# Designing an antibody against an MqsA family antitoxin

The target is a bacterial MqsA family antitoxin from a type II toxin-antitoxin system.

Target sequence: MKCYTCGGKMEYTITDLPFKVHQHSIIIIKNVPVFQCSNCNEYQLEDSVMKSVDILLSSIDSKVEVEILSFAA

Starting antibody Fv, numbered sequentially along each chain: VH: QITLKESGPTLVKPTQTLTLTCTFSGFSLDFFPLGLSWIRQPPGKALEWLASIRYDDKTYYNPSLKSRLTVTKDTSKNQVVLTMTNMDPVDTATYYCARQDYPRLDYWGQGTLVTVSS VL: DIQMTQSPSSLSTSVGDRVTITCRASQDVDKFVAWYQQKPGKAPKLLIYDASKLHSGVASRFSGSGSGTDFTFTISSLQPEDVATYFCQQHFKGSITFGQGTKLEIK

Co-folded model of the target and the binder:
Amino acid sequence: MKCYTCGGKMEYTITDLPFKVHQHSIIIIKNVPVFQCSNCNEYQLEDSVMKSVDILLSSIDSKVEVEILSFAA
Amino acid sequence: QITLKESGPTLVKPTQTLTLTCTFSGFSLDFFPLGLSWIRQPPGKALEWLASIRYDDKTYYNPSLKSRLTVTKDTSKNQVVLTMTNMDPVDTATYYCARQDYPRLDYWGQGTLVTVSS
Amino acid sequence: DIQMTQSPSSLSTSVGDRVTITCRASQDVDKFVAWYQQKPGKAPKLLIYDASKLHSGVASRFSGSGSGTDFTFTISSLQPEDVATYFCQQHFKGSITFGQGTKLEIK
């Protein structure tokens, strides 16, 4: 699997990622399975992982300004 | 609901600077993984990419036009601004902004026609 | 600078026919190719990304294949609403390049 940014090798890893859901809301999802480029450190998410992230983010109460969630595959 | 809309002048004189604004809603350019691209299309011709800006403020420019282009973002206003200097009649085109998700442009604005003539 | 050479430039065929459009990249772009449909006066619409993945809400008669430098877009059974111009696009290493387009018409 190649990095779309630099063409380097993508390596599987797990990391925490921040997502801004609206102007005053930042949601941190811990333990997200990602691919990370060994050359430029860019992250890429598989479509299934991104769909799960979208589901998690869509369930957040609109009044929440900061929340920390865990990814569950 | 994801929307993008281009705004700015529809008529520009040769040598003037074009400034276009893309106003978007339904997504954020502050954090991973999104970006925004500007693309133009002369009447009846192919699409030509101009510039992109990412959530982390990295910018990319079409090498043939790089000296004329600047892209910036103001995420507090949900806006991205394209500036293109030294306009010429050959720059007459419909200008689009599009959301960039990974390597694809999944949502596009309706476009705005910019005519360059004296 | 990566060039995308798209062929044919135009195609006229019948409803129900299989349509094939090709794109060749001037250098290896892995699978980072997308296909767009554009109708007159409208913005392009994403159909296929990552060479072969169908974008959400796109009809299953549209498909794509290829990797590296040679890419193919297919309509399995042409419908009247598929009359449009089709573009391929690469997005590798921060640059975006479009093919010149294929104008698809019905005989």

Every structure here is a computed model, and every outcome is a prediction drawn from those models, not a measurement.

Step 1. Light-chain H55, in CDR-L2, has no stable contact with the target. What does H55Y do?

Prediction: The modelled interaction is essentially unchanged, and the starting design remains the parent, the design on which the next step builds. Tyrosine finds no lasting partner either, probably because this position lies too far from the target.

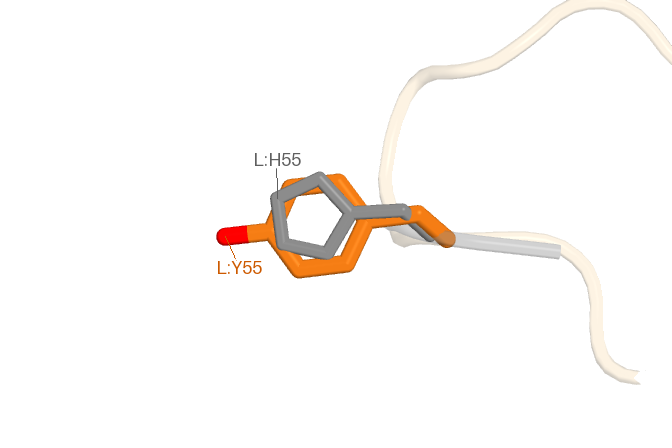
Light-chain H55Y, with the old side chain gray and the new one orange; target residues, blue in close-ups, are too distant to appear here. Only one of the repeated predictions is pictured each time, with dashes for its possible hydrogen bonds; a bond that most other predictions lack is treated as absent in the text.

Step 2. Heavy-chain F31, in CDR-H1, rests against target P18, F19, K20 and I26. What happens when F31R trades its ring for a positive charge?

Prediction: The variant outperforms the parent in silico, and F31R is carried forward. Arginine gives up that packing and forms a salt bridge with target D54, while heavy-chain F32 shifts from target L17 to F19. Reaching this acidic helix residue appears to be worth more than the ring's contacts.

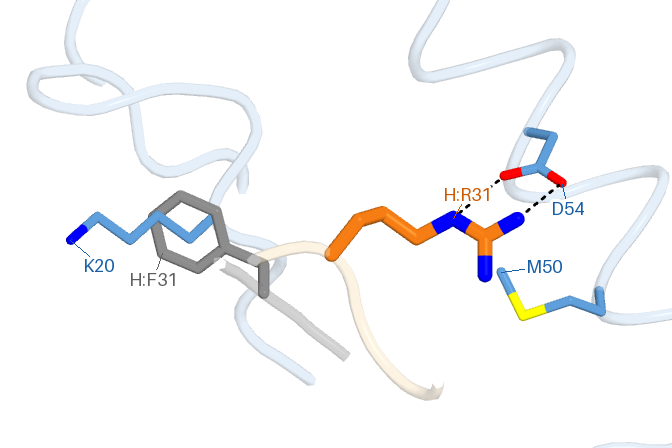
Heavy-chain F31R with target K20, M50 and D54, the old binder overlaid on the new pose.

Step 3. Heavy-chain D30 lies against target K20, and heavy-chain R31 pairs with target D54. How do D30E and R31F fare together?

Prediction: The modelled interface deteriorates sharply, and the parent stays. Heavy-chain E30 forms a salt bridge with target K20, which the restored phenylalanine also touches. Heavy-chain R99 takes over target D54, but target D47 loses its bonds to light-chain Y49 and K53 and sits near the like-charged heavy-chain D101. Removing R31 is a plausible cause, given step 2, though the substitutions are not separated here.

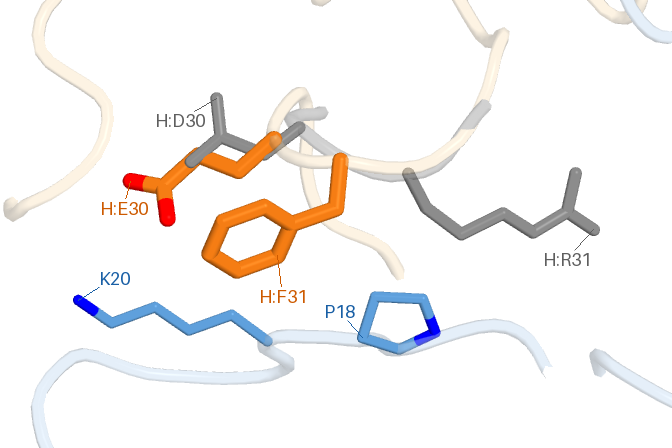
Heavy-chain R31F and D30E with target P18 and K20, the old binder overlaid on the new pose.

Step 4. Heavy-chain R54, in CDR-H2, makes a salt bridge with target E42. What follows from R54Y?

Prediction: A predicted loss, so arginine stays. Tyrosine makes no persistent contact, and although heavy-chain K58 picks up target E42, that does not compensate. This acidic strand residue seems to favor a long, positive partner at heavy-chain position 54.

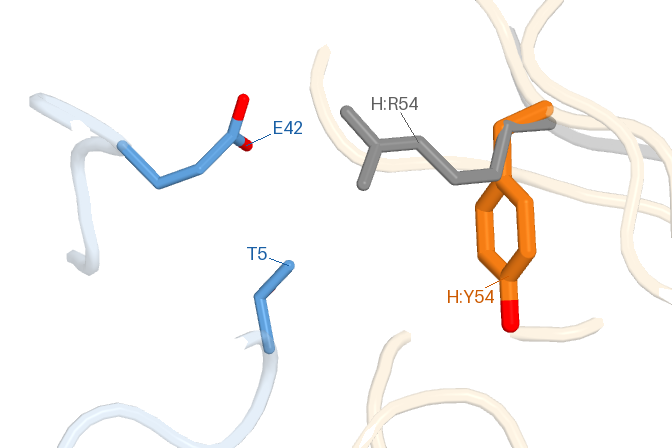
Heavy-chain R54Y with target T5 and E42.

Step 5. Heavy-chain Y60 grazes target T5, and light-chain K53 forms a salt bridge with target D47. What comes of heavy-chain Y60P with light-chain K53N?

Prediction: The pair underperforms in silico and is dropped. Neither new residue holds a contact, and light-chain K93 loses its packing against target T5. The missing charge pair could be responsible, as could proline's constraint on the CDR-H2 backbone.

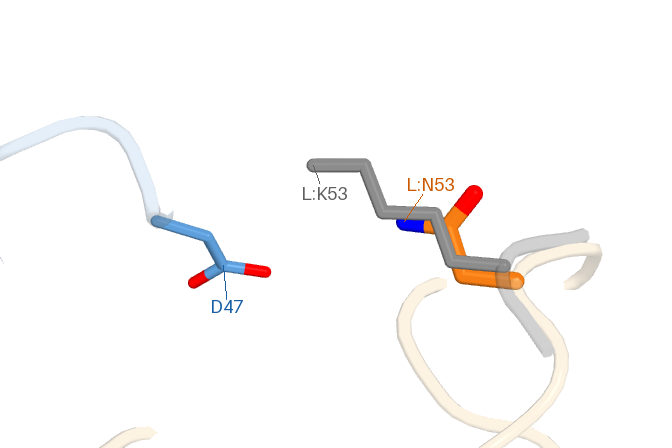
Light-chain K53N with target D47.

Step 6. Two light-chain rings meet the target's N-terminal loop: F32 touches target K2, C3 and Y4, and F92 touches target Y4 and G7. What is the effect of F32L with F92Y?

Prediction: The modelled interaction gets weaker, and both phenylalanines stay. Leucine keeps only target Y4, while the new tyrosine touches target K2 and G7 but leaves Y4. Target Y4 thus loses two aromatic neighbors, a likely cost that cannot be assigned to either substitution alone.

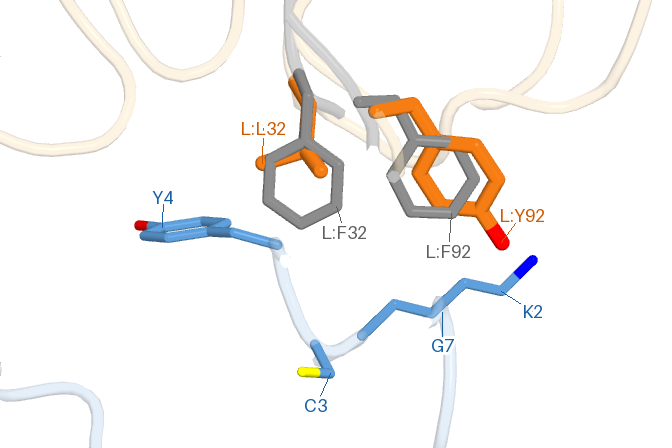
Light-chain F92Y and F32L with target K2, C3, Y4 and G7.

Step 7. Heavy-chain P33 only brushes target Y4 and M50. Heavy-chain Y102, in CDR-H3, lies against target Y4 and hydrogen-bonds to its backbone. How does the design respond to P33G with Y102K?

Prediction: The modelled interface improves, and both substitutions join the parent. Lysine still touches target Y4, hydrogen-bonds to the backbone of target L45 and forms a salt bridge with target D47, which light-chain K53 releases. Heavy-chain F32 gains target M50, and heavy-chain P103 gains target Y4. Lysine's reach and charge probably help, and glycine may let CDR-H1 settle differently, but their shares are unknown.

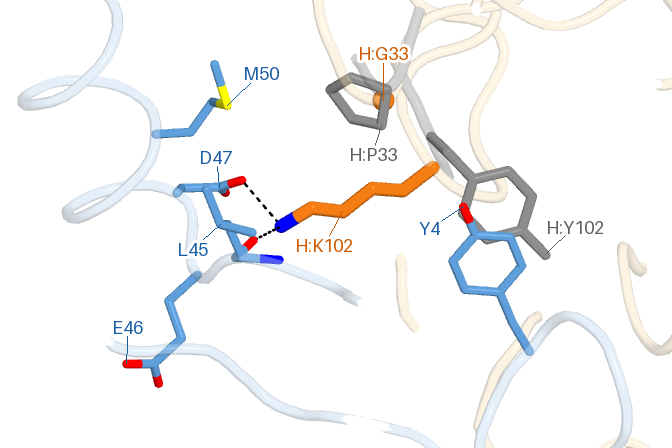
Heavy-chain Y102K and P33G with target Y4, L45, E46, D47 and M50.

Step 8. Heavy-chain D101, in CDR-H3, has no consistent partner on the target. What does D101Y bring?

Prediction: The variant is inferior by the score and is set aside. Tyrosine gains packing against target M50, while heavy-chain D56 comes close to the like-charged target E42. That repulsion might contribute, but the contacts do not clearly explain the result.

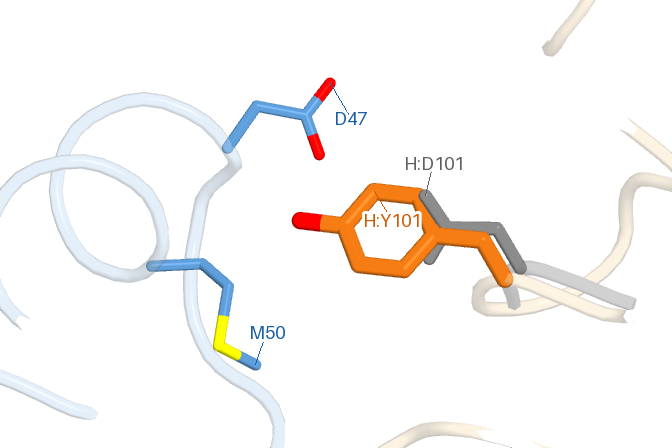
Heavy-chain D101Y with target D47 and M50.

Step 9. Heavy-chain F32 nestles among target F19, Y43, L45 and M50, and heavy-chain K102 engages target Y4, L45 and D47. Heavy-chain P103 touches target Y4, and light-chain F92 touches target Y4 and G7. What happens with heavy-chain F32M, K102N and P103E plus light-chain F92L?

Prediction: A large predicted loss, and none is kept. Methionine touches target L17, F19 and L45 but misses Y43 and M50. The other three new residues touch only target Y4, so lysine's salt bridge and backbone hydrogen bond are gone. Reduced aromatic packing and a more negative CDR-H3 near target D47 probably add up.

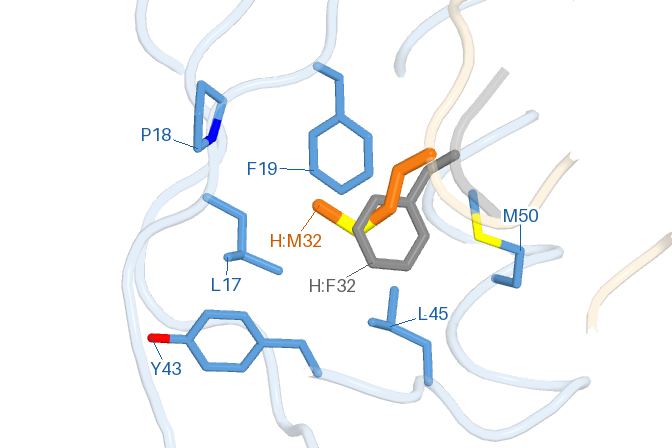
Heavy-chain F32M with target L17, P18, F19, Y43, L45 and M50.

Step 10. Heavy-chain R31 contacts target M50 and D54, heavy-chain K102 and R104 both pair with target D47, and light-chain F32 covers target K2, C3 and Y4. Where do heavy-chain R31L, K102G and R104G with light-chain F32L lead?

Prediction: The variant underperforms severely in silico, so the parent stands. The model cannot place this antibody reliably, leaving no new contacts to interpret. Removing three positive side chains that face target acids is a reasonable explanation, though the smaller light-chain residue may also matter.

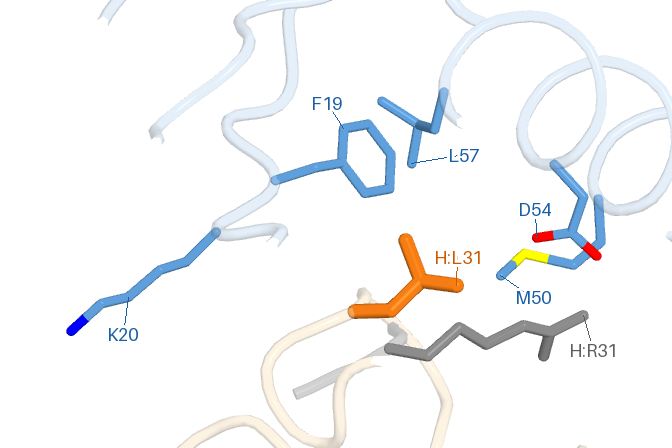
Heavy-chain R31L with target F19, K20, M50, D54 and L57.

Step 11. Heavy-chain D30 touches target K20, and heavy-chain P103 touches target Y4. What do D30E and P103L do together?

Prediction: The variant is about level by the score, and the parent is retained. The longer glutamate adds a salt bridge with target K20 and packing against target H22, while leucine keeps the contact with target Y4. An added salt bridge need not help, perhaps because its charges must shed water to pair. The two substitutions could also offset each other.

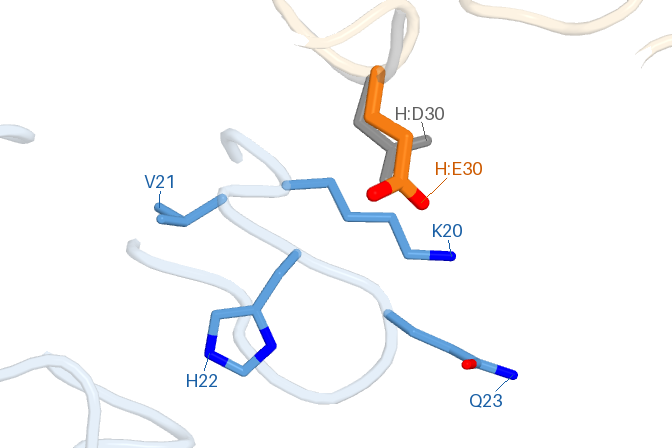
Heavy-chain D30E with target K20, V21, H22 and Q23.

Step 12. Heavy-chain R31, R54 and K102 pair with target D54, E42 and D47 respectively, while heavy-chain F32 sits against target F19, Y43, L45 and M50. How do heavy-chain R31Y, F32A, R54D and K102M fare?

Prediction: The modelled interaction gets much weaker, and all four are discarded. Tyrosine touches target F19, alanine only target Y43, and methionine target Q44, while the new aspartate faces the like-charged target E42. Light-chain D28 also loses target K2. New bonds from heavy-chain Y55 and K58 apparently cannot make up for the lost salt bridges and hydrophobic packing.

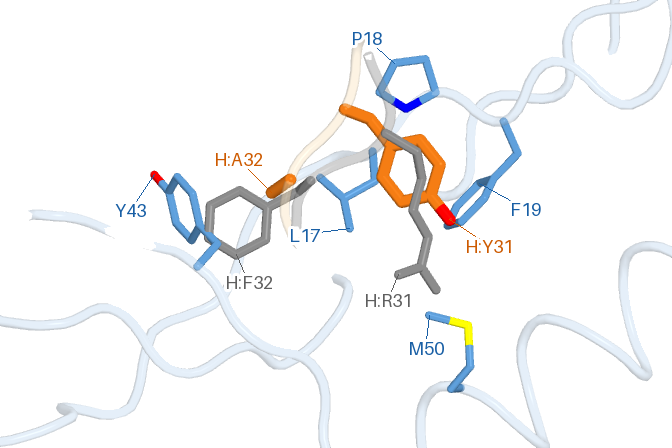
Heavy-chain F32A and R31Y with target L17, P18, F19, Y43 and M50, the old binder overlaid on the new pose.

Step 13. Light-chain F92, in CDR-L3, lies against target Y4 and G7. What does F92V do by itself?

Prediction: The modelled interface deteriorates, so phenylalanine remains. Valine hardly reaches target Y4 and loses G7, although heavy-chain K58 gains a salt bridge with target E42. Hydrophobicity alone seems insufficient here: the side chain probably needs the ring's length and breadth.

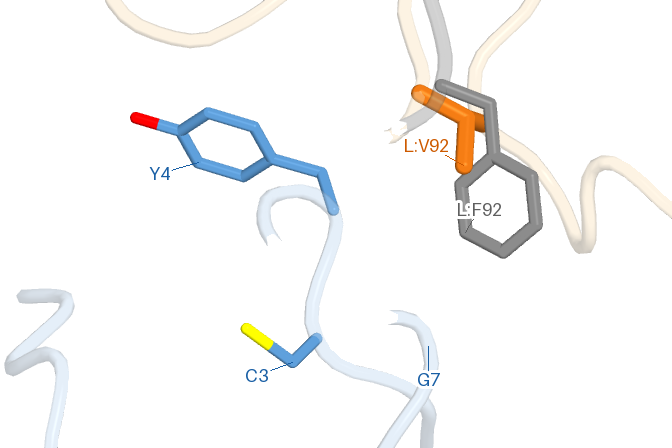
Light-chain F92V with target C3, Y4 and G7.

Step 14. Heavy-chain Y60 skims target T5, heavy-chain D101 has no stable contact, and heavy-chain P103 touches target Y4. Light-chain F32 rests on target K2, C3 and Y4. What comes of heavy-chain Y60F, D101Y and P103T with light-chain F32Y?

Prediction: A predicted gain, and all four enter the parent. Light-chain Y32 keeps target Y4 and adds a hydrogen bond to the backbone of target K2. Heavy-chain F60 still skims target T5, heavy-chain Y101 meets target M50, and heavy-chain T103 touches target Y4. Elsewhere, heavy-chain R54 hydrogen-bonds to target T5, and heavy-chain K58 pairs with target E42, though heavy-chain D56 also nears that acid. The new hydrogen bonds may help, but no substitution can take sole credit. Since D101Y alone underperforms, its companions either outweigh it or change its effect.

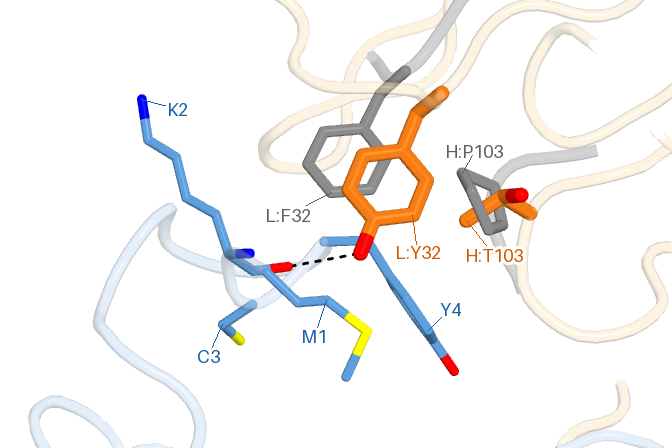
Light-chain F32Y and heavy-chain P103T with target M1, K2, C3 and Y4.

Step 15. Light-chain Y32 hydrogen-bonds to the backbone of target K2 and leans on target Y4. What is the effect of Y32A?

Prediction: Alanine is inferior by the score, and tyrosine stays. Contact with target Y4 survives, but the hydrogen bond disappears and heavy-chain K102 loses its own packing against that residue. Together with the leucine variants, this suggests that the position needs an aromatic ring long enough to reach target K2.

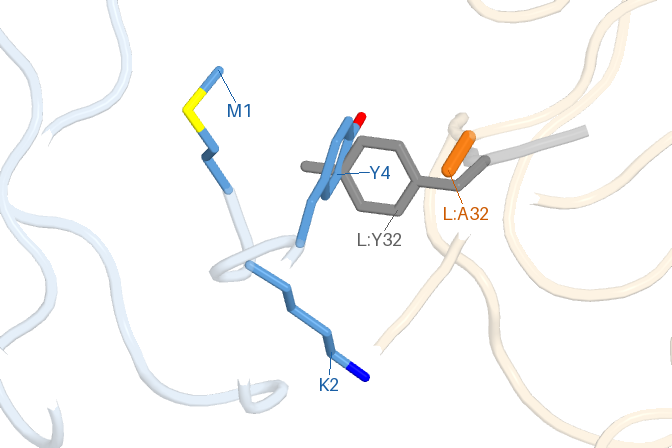
Light-chain Y32A with target M1, K2 and Y4.

Step 16. Heavy-chain R54 bonds to target T5 and E42, and light-chain F92 touches target K2, Y4 and G7. What follows from heavy-chain R54T with light-chain F92V?

Prediction: The modelled interaction gets weaker, and the parent is unchanged. Threonine holds no contact, and valine only grazes target Y4. Both seem too short for their sites, in line with the predicted losses on replacing these residues in steps 4 and 13.

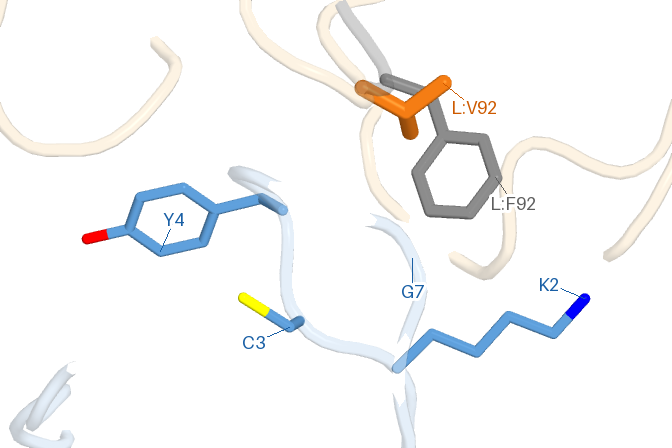
Light-chain F92V with target K2, C3, Y4 and G7.

The best design overall comes from step 14. It far outperforms the start in silico, and its interface is modelled with confidence. It carries heavy-chain F31R, P33G, Y60F, D101Y, Y102K and P103T, plus light-chain F32Y.

Final sequence: VH: QITLKESGPTLVKPTQTLTLTCTFSGFSLDRFGLGLSWIRQPPGKALEWLASIRYDDKTFYNPSLKSRLTVTKDTSKNQVVLTMTNMDPVDTATYYCARQYKTRLDYWGQGTLVTVSS VL: DIQMTQSPSSLSTSVGDRVTITCRASQDVDKYVAWYQQKPGKAPKLLIYDASKLHSGVASRFSGSGSGTDFTFTISSLQPEDVATYFCQQHFKGSITFGQGTKLEIK

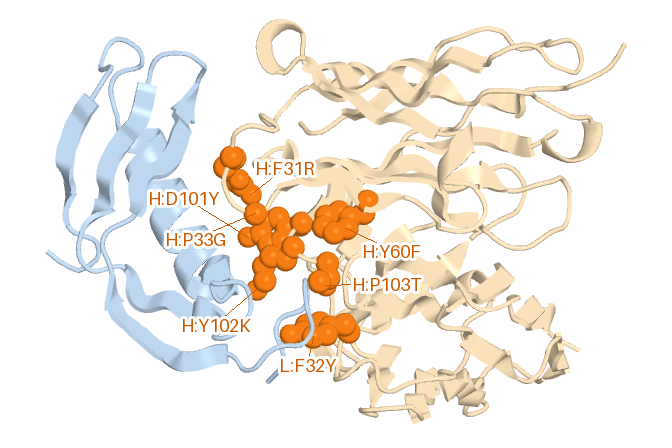
The final complex, with the target pale blue, the binder pale orange and side chains that differ from the start as orange spheres.

What does this target want from a binder? The predictions favor long, positive side chains facing its three acids: heavy-chain R31 for target D54, heavy-chain R54 and K58 for target E42, and heavy-chain K102 and R104 for target D47. Single substitutions support heavy-chain R31 and R54, while the others rest on contacts or combined changes.

They also favor aromatic rings at two sites. Heavy-chain F32 covers the hydrophobic patch of target F19, Y43 and L45. Light-chain Y32 and F92 pack around target Y4, with the tyrosine also bonding to the backbone of target K2. Light-chain D28 pairs with target K2 and light-chain K93 makes a backbone hydrogen bond with target Y4, though neither is varied here.

The models argue against shrinking those rings, removing the heavy-chain positive charges or putting an acid at heavy-chain position 54. Extra contacts alone are no guarantee of a predicted gain, as heavy-chain D30E and D101Y show, so each substitution is best judged alongside those that accompany it.